Scientist: The target is a DUF1905 domain-containing protein from bacteria.
Target sequence: MEWTWVGEIVEWRGPSPHHFVMTPDFVSLALREISPALTYGWGAIPVEVVLGATTFTTSLFPRGHDYAVPLKLAVRSAEGVSLGDRVHIAIRVRT
Starting minibinder, the first working design: MSALDRAAEYLKRAMIEALEERARTPRDRREVRRMKELIREMVRRVEAIEDPKEKAIDVMMPRLMLEDVRAGEPLEALLEQLERGARQ
Every structure here, and every verdict on binding, is computed rather than measured.
The first variant is E67F+Q81L, with one mutation on helix 3 of the binder and one on helix 4. How does it compare with the working design?

Colleague: It is expected to be a weaker binder, so the working design stays as it is. There, the binder's E67 only just reaches the target's K72, and Q81 only grazes P17 and H18. The model finds no reliable placement for the variant, so its new contacts can't be read. E67F does remove a negative charge near a lysine, which may hurt, but the two mutations come together and neither can be blamed alone.

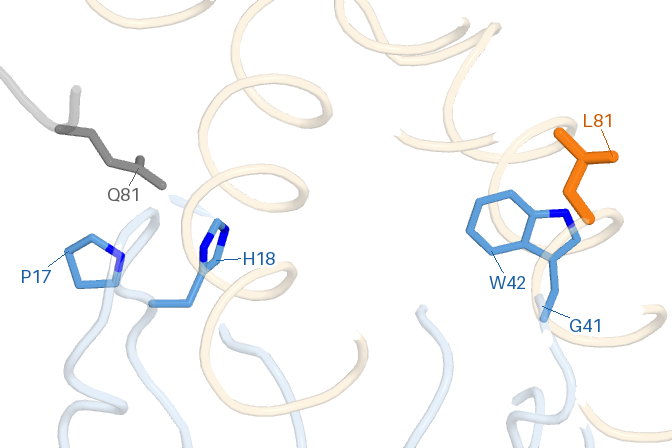
Close-up of Q81L laid onto the earlier design's pose, with the old side chain in gray, the new one in orange and the target's P17, H18, G41 and W42 in blue. These views use one predicted model apiece and draw its polar contacts as dashes; the text counts only contacts that most of the models share.

Scientist: Next is R45I+E54F, on helices 2 and 3. What happens to the predicted affinity?

Colleague: This pair is expected to reduce affinity, and neither mutation is kept. In the working design, R45 rests against the target's P15, while E54 has only slight contact with W12. Both mutations swap a charged side chain for a greasy one. The variant's pose is too uncertain to show what replaces the old contacts, so the contacts don't explain the drop or say which mutation matters more.

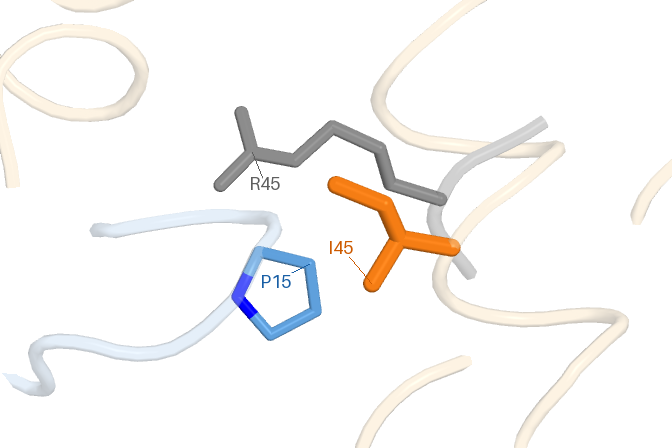
Close-up of R45I, with the target's P15 drawn.

Scientist: A77F is a single mutation on helix 4. Does the bulkier side chain help or hurt?

Colleague: The variant ranks lower in the predictions, and A77 stays. That alanine sits at the edge of the target's L73, with little contact. Phenylalanine is far larger, and one plausible reading is that there isn't room for it between helix 4 and the target. That remains an inference, because the model doesn't place the variant with confidence.

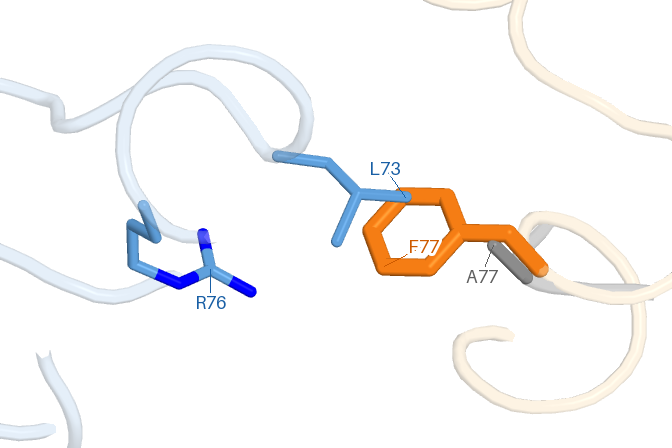
Close-up of A77F laid onto the earlier design's pose, with the target's L73 and R76 drawn.

Scientist: Back to position 67 on helix 3, this time with E67D alone. Where does it rank?

Colleague: Level with the working design, as far as the predictions can tell, so it isn't carried forward. Aspartate keeps the negative charge of glutamate but is shorter. E67 has only a marginal contact with the target's K72 at this stage, so there may be little to lose. The variant's own contacts can't be read with any confidence.

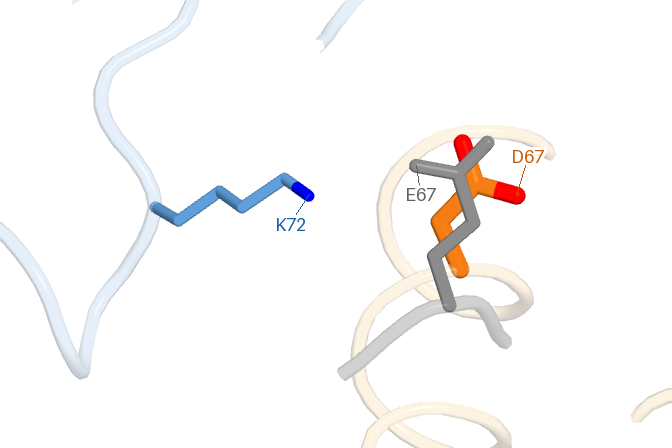
Close-up of E67D, with the target's K72 drawn.

Scientist: M42Q is on helix 2. Is it expected to bind better or worse?

Colleague: Neither: the predicted affinity hardly moves, and M42 is retained. The methionine lies against the target's S16. Glutamine is similar in length but polar, and a serine is a neighbor that could plausibly accept either kind of side chain. Where the glutamine ends up is unclear, since the pose isn't dependable.

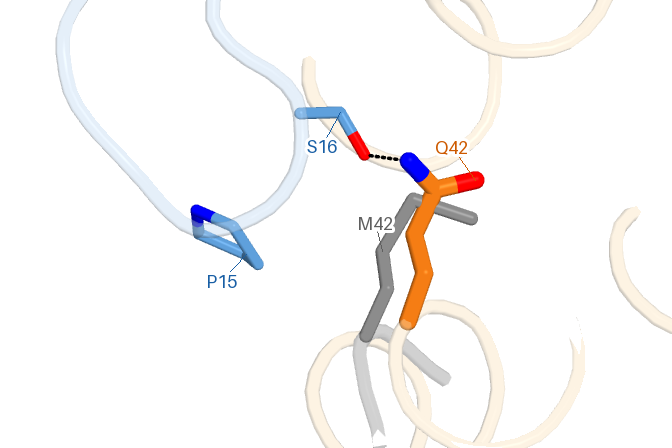
Close-up of M42Q, with the target's P15 and S16 drawn.

Scientist: P26E is at the start of helix 2. What do the predictions say?

Colleague: The variant is expected to bind about as well as the working design, which remains unchanged. P26 has no lasting contact with the target, so a small effect is unsurprising. The model gives no trustworthy pose for E26, so it can't show whether the new charge finds a partner.

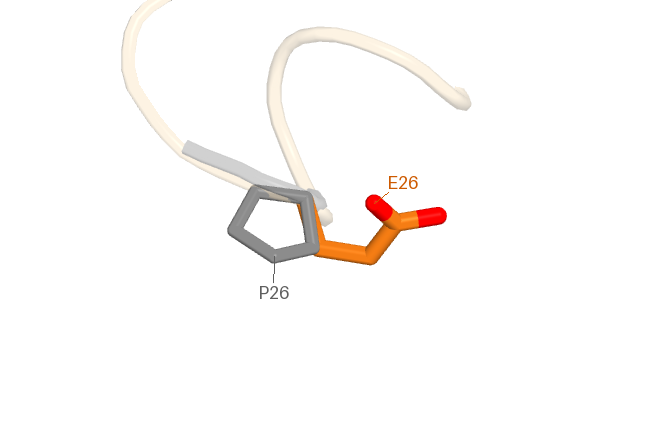
Close-up of P26E laid onto the earlier design's pose, with no target residue close enough to be drawn.

Scientist: M61L is in the middle of helix 3. How does the variant fare?

Colleague: There is no real change in predicted affinity, and M61 stays for now. In the working design it lies against the target's S16, H18, F20 and F61, a largely aromatic surface. Leucine is also greasy and of similar size, which probably explains why the swap is tolerated. Its exact contacts are unknown, as the pose is unsettled.

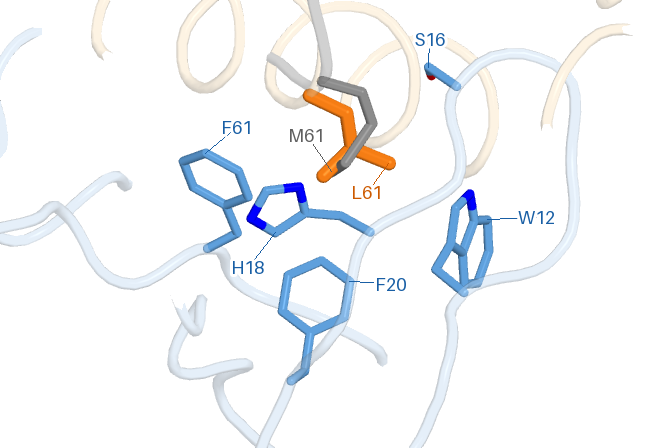
Close-up of M61L, with the target's W12, S16, H18, F20 and F61 drawn.

Scientist: One position along helix 3 is P62M. What does that do?

Colleague: P62M is expected to enhance affinity, and it becomes part of the working design. Residue 62 itself offers little explanation: proline and methionine alike have only a glancing contact with the target's S16. The visible change is at the binder's D58, which gains hydrogen bonds to S16 from both its backbone and its side chain. Proline can't donate a backbone hydrogen bond within a helix, so removing it may let helix 3 settle into a better shape.

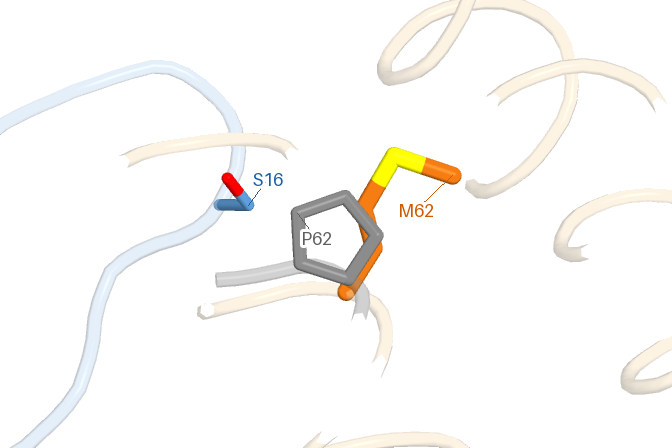
Close-up of P62M, with the target's S16 drawn.

Scientist: With P62M in place, the next variant is E73M, in the loop before helix 4. Stronger or weaker?

Colleague: The modelled interaction gets much stronger, and E73M joins the working design. Both side chains sit on the target's L73 and A74, so the location of the contact is unchanged but its chemistry is not. A charged glutamate gains little from two greasy neighbors, whereas methionine is greasy too, and that is the likely benefit.

Other contacts shift as well. The binder's L4 reaches the target's W42, and the side chain of D58 now also hydrogen-bonds to the backbone of S16. In exchange, M61 loses F20 and Q88 loses a hydrogen bond to E11.

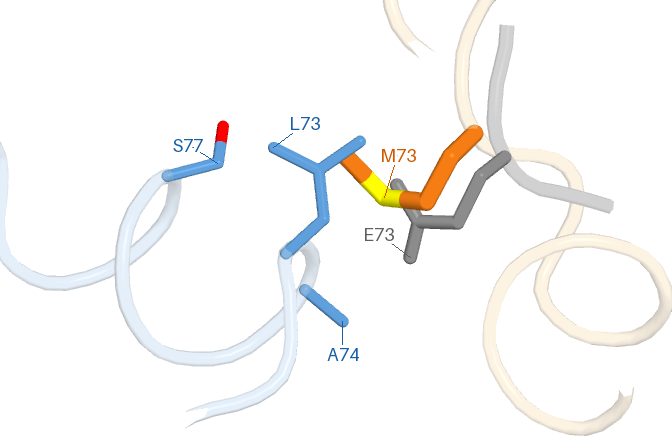
Close-up of E73M, with the target's L73, A74 and S77 drawn.

Scientist: D58E+M61L changes two helix 3 positions at once. Where does this variant rank?

Colleague: It ranks higher in the predictions, and both mutations are carried forward. D58 already hydrogen-bonds to the target's S16 and rests on P15 and S16. E58 keeps the bonds to S16, adds one to W12, and also touches W12 and G14. Glutamate's extra length is a reasonable explanation for that reach.

L61 keeps S16, H18 and F61, giving up P70 for W12. Nearby, I57 gains W42, while L64 and E67 both gain K72; L4 lets go of W42. M61L made no clear difference alone in the starting design, which points toward D58E or the combination, but D58E is never tested by itself.

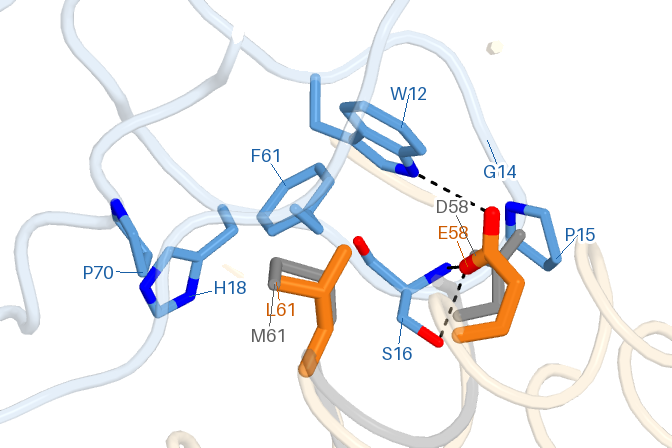
Close-up of D58E and M61L, with the target's W12, G14, P15, S16, H18, F61 and P70 drawn.

Scientist: Position 42 on helix 2 comes up again, now as M42P. What is the effect?

Colleague: This variant is expected to be a much weaker binder, so M42 remains. The side chain's contact moves from the target's S16 to P15, which looks minor. Elsewhere, E58 loses G14 and M65 loses P17, while I57 gains P62. The likelier problem is proline within a helix, where it interrupts the backbone hydrogen bonding. M42Q, which carries no such penalty, was roughly neutral in the starting design.

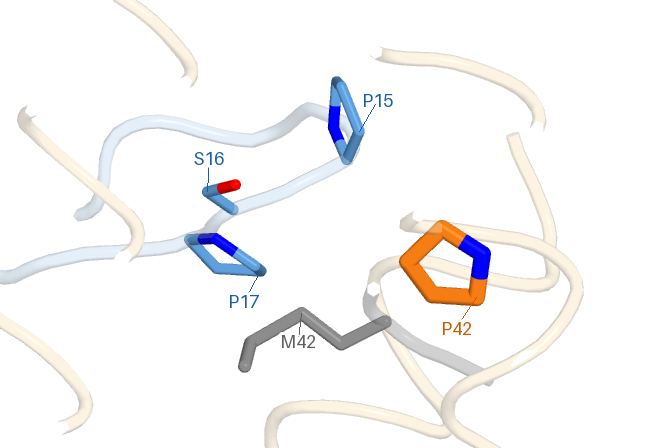
Close-up of M42P, with the target's P15, S16 and P17 drawn.

Scientist: L64V+R84K is a pair of conservative swaps, on helices 3 and 4. Do they matter?

Colleague: They are expected to reduce affinity, and the working design is unchanged. V64 still touches the target's H18 and K72 but loses P70, as might be expected of a smaller side chain. K84 keeps the positive charge, yet the salt bridge R84 makes with E11 dwindles to a marginal contact. L61 also loses S16, and E67 loses K72. Either mutation could be responsible, or both.

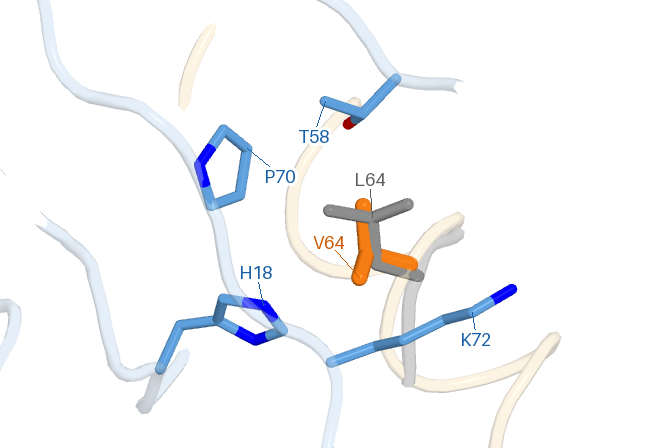
Close-up of L64V, with the target's H18, T58, P70 and K72 drawn.

Scientist: E67D returns, paired this time with L78A on helix 4. Same result as before?

Colleague: No, this variant ranks far lower in the predictions, and neither mutation is kept. The setting has changed: E67 now forms a salt bridge with the target's K72, and the shorter D67 has no steady contact at all. L78 rests on the target's L73, and the smaller A78 loses that too. Helix 3 also shifts its contacts, with I57 losing F61 and L61 losing H18. The pair doesn't show how much each mutation costs.

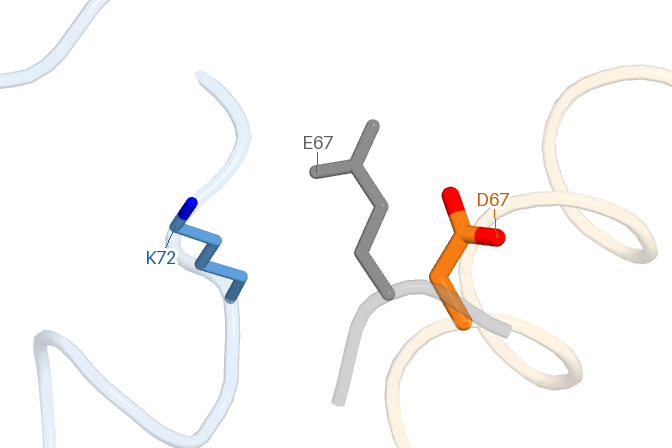
Close-up of E67D, with the target's K72 drawn.

Scientist: L82K puts a positive charge on helix 4. What is the outcome?

Colleague: The modelled interaction gets weaker, so L82 stays. K82 actually touches the target's P17 more than leucine does, so a new contact isn't always a gain. Around it, Q81 and M65 lose P17 and E58 loses G14, while the binder's R84 comes close to the target's R13, another positive charge. Lysine also adds positive charge near that arginine's side of the interface, which may not help.

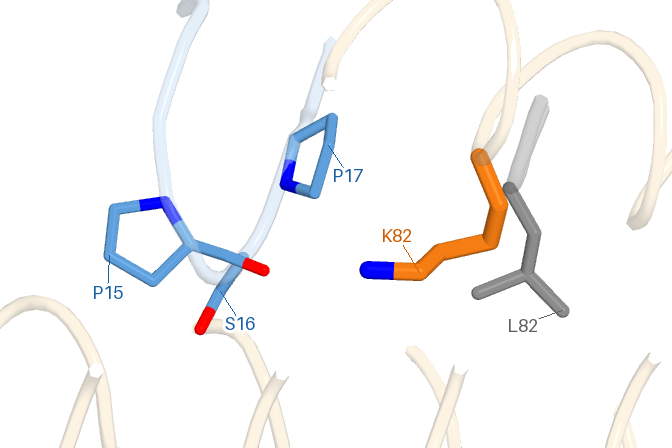
Close-up of L82K, with the target's P15, S16 and P17 drawn.

Scientist: M65L is on helix 3. Does it change the ranking?

Colleague: Not noticeably; predicted affinity is about the same, and M65 is kept. Methionine touches the target's P17, while leucine has no steady contact there. L61 picks up F20, which may compensate. The contact between M65 and P17 therefore seems dispensable, at least in this variant.

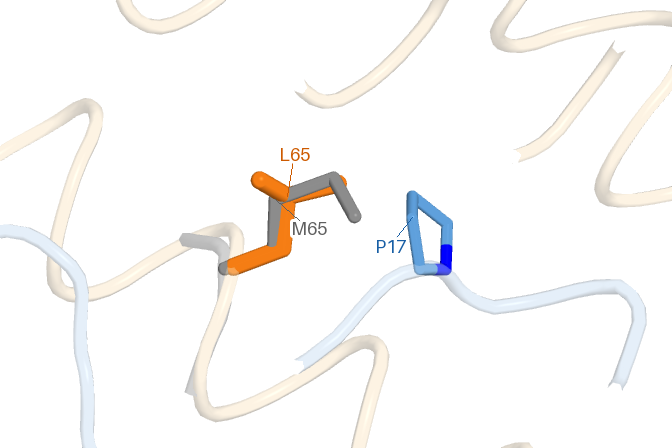
Close-up of M65L, with the target's P17 drawn.

Scientist: The last variant is D68M, near the end of helix 3. How does it do?

Colleague: It is expected to be a far weaker binder, and D68 stays. The aspartate's side chain hydrogen-bonds to the backbone of the target's L73 and A74, and it also rests against K72 and L73. Methionine can't replace those hydrogen bonds or the negative charge beside a lysine, which probably accounts for much of the loss. The variant's pose is too uncertain to show more.

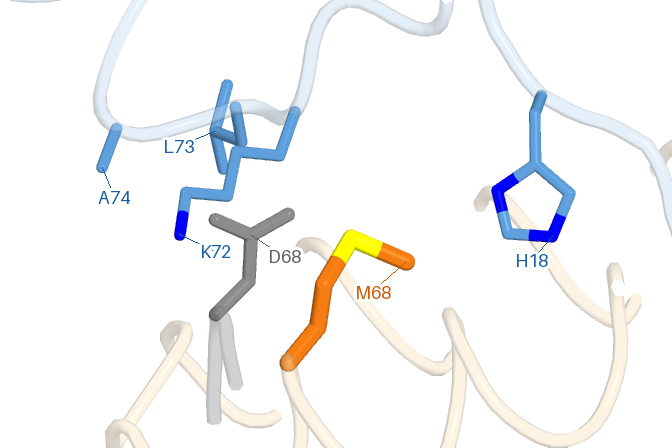
Close-up of D68M, with the target's H18, K72, L73 and A74 drawn.

Scientist: So which design ends up best?

Colleague: The one carrying P62M, E73M, D58E and M61L. It is predicted to bind much more strongly than the starting design.
Final design: MSALDRAAEYLKRAMIEALEERARTPRDRREVRRMKELIREMVRRVEAIEDPKEKAIEVMLMRLMLEDVRAGMPLEALLEQLERGARQ

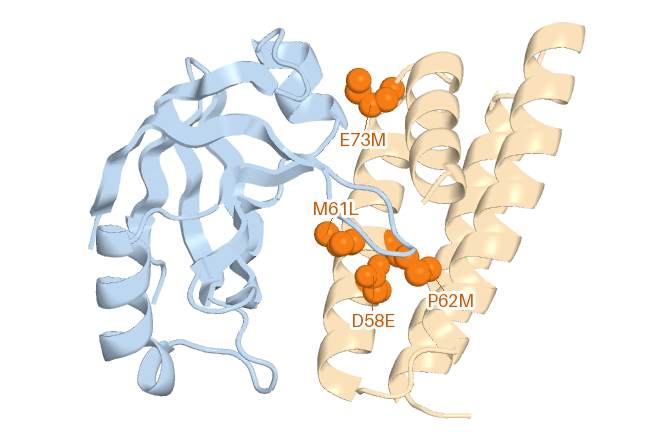
The whole final complex, with the target in pale blue, the binder in pale orange and the side chains that differ from the start as orange spheres.

Scientist: What does this target want from a binder, then?

Colleague: The predictions favor a greasy face on helix 3, with polar groups placed exactly. I57, M60, L61 and L64 cover the target's W12, W42, H18, F61 and P70. Leucine and methionine both look acceptable at 61, while trimming 64 to valine is doubtful, having been tried only alongside R84K.

Position 58 favors an acid that can reach S16, with glutamate also reaching W12, though its benefit was never separated from M61L. Position 68 favors aspartate, for the backbone of L73 and A74. At 67, an acid suits K72; glutamate makes the salt bridge in the final design, and its replacements did worse only in pairs.

Position 73 favors a greasy side chain over a charged one, against L73 and A74. On helix 4, the predictions support keeping A77 small and L82 uncharged. L78 on L73, Q81 on P17 and R76, and R84 paired with E11 are worth keeping too, though changes there were tested only in pairs.

The main things to avoid are proline inside the binding helices, bulk at 77 and loss of the aspartate at 68. Positions 26 and 65 look more forgiving, as does 42 provided it isn't proline.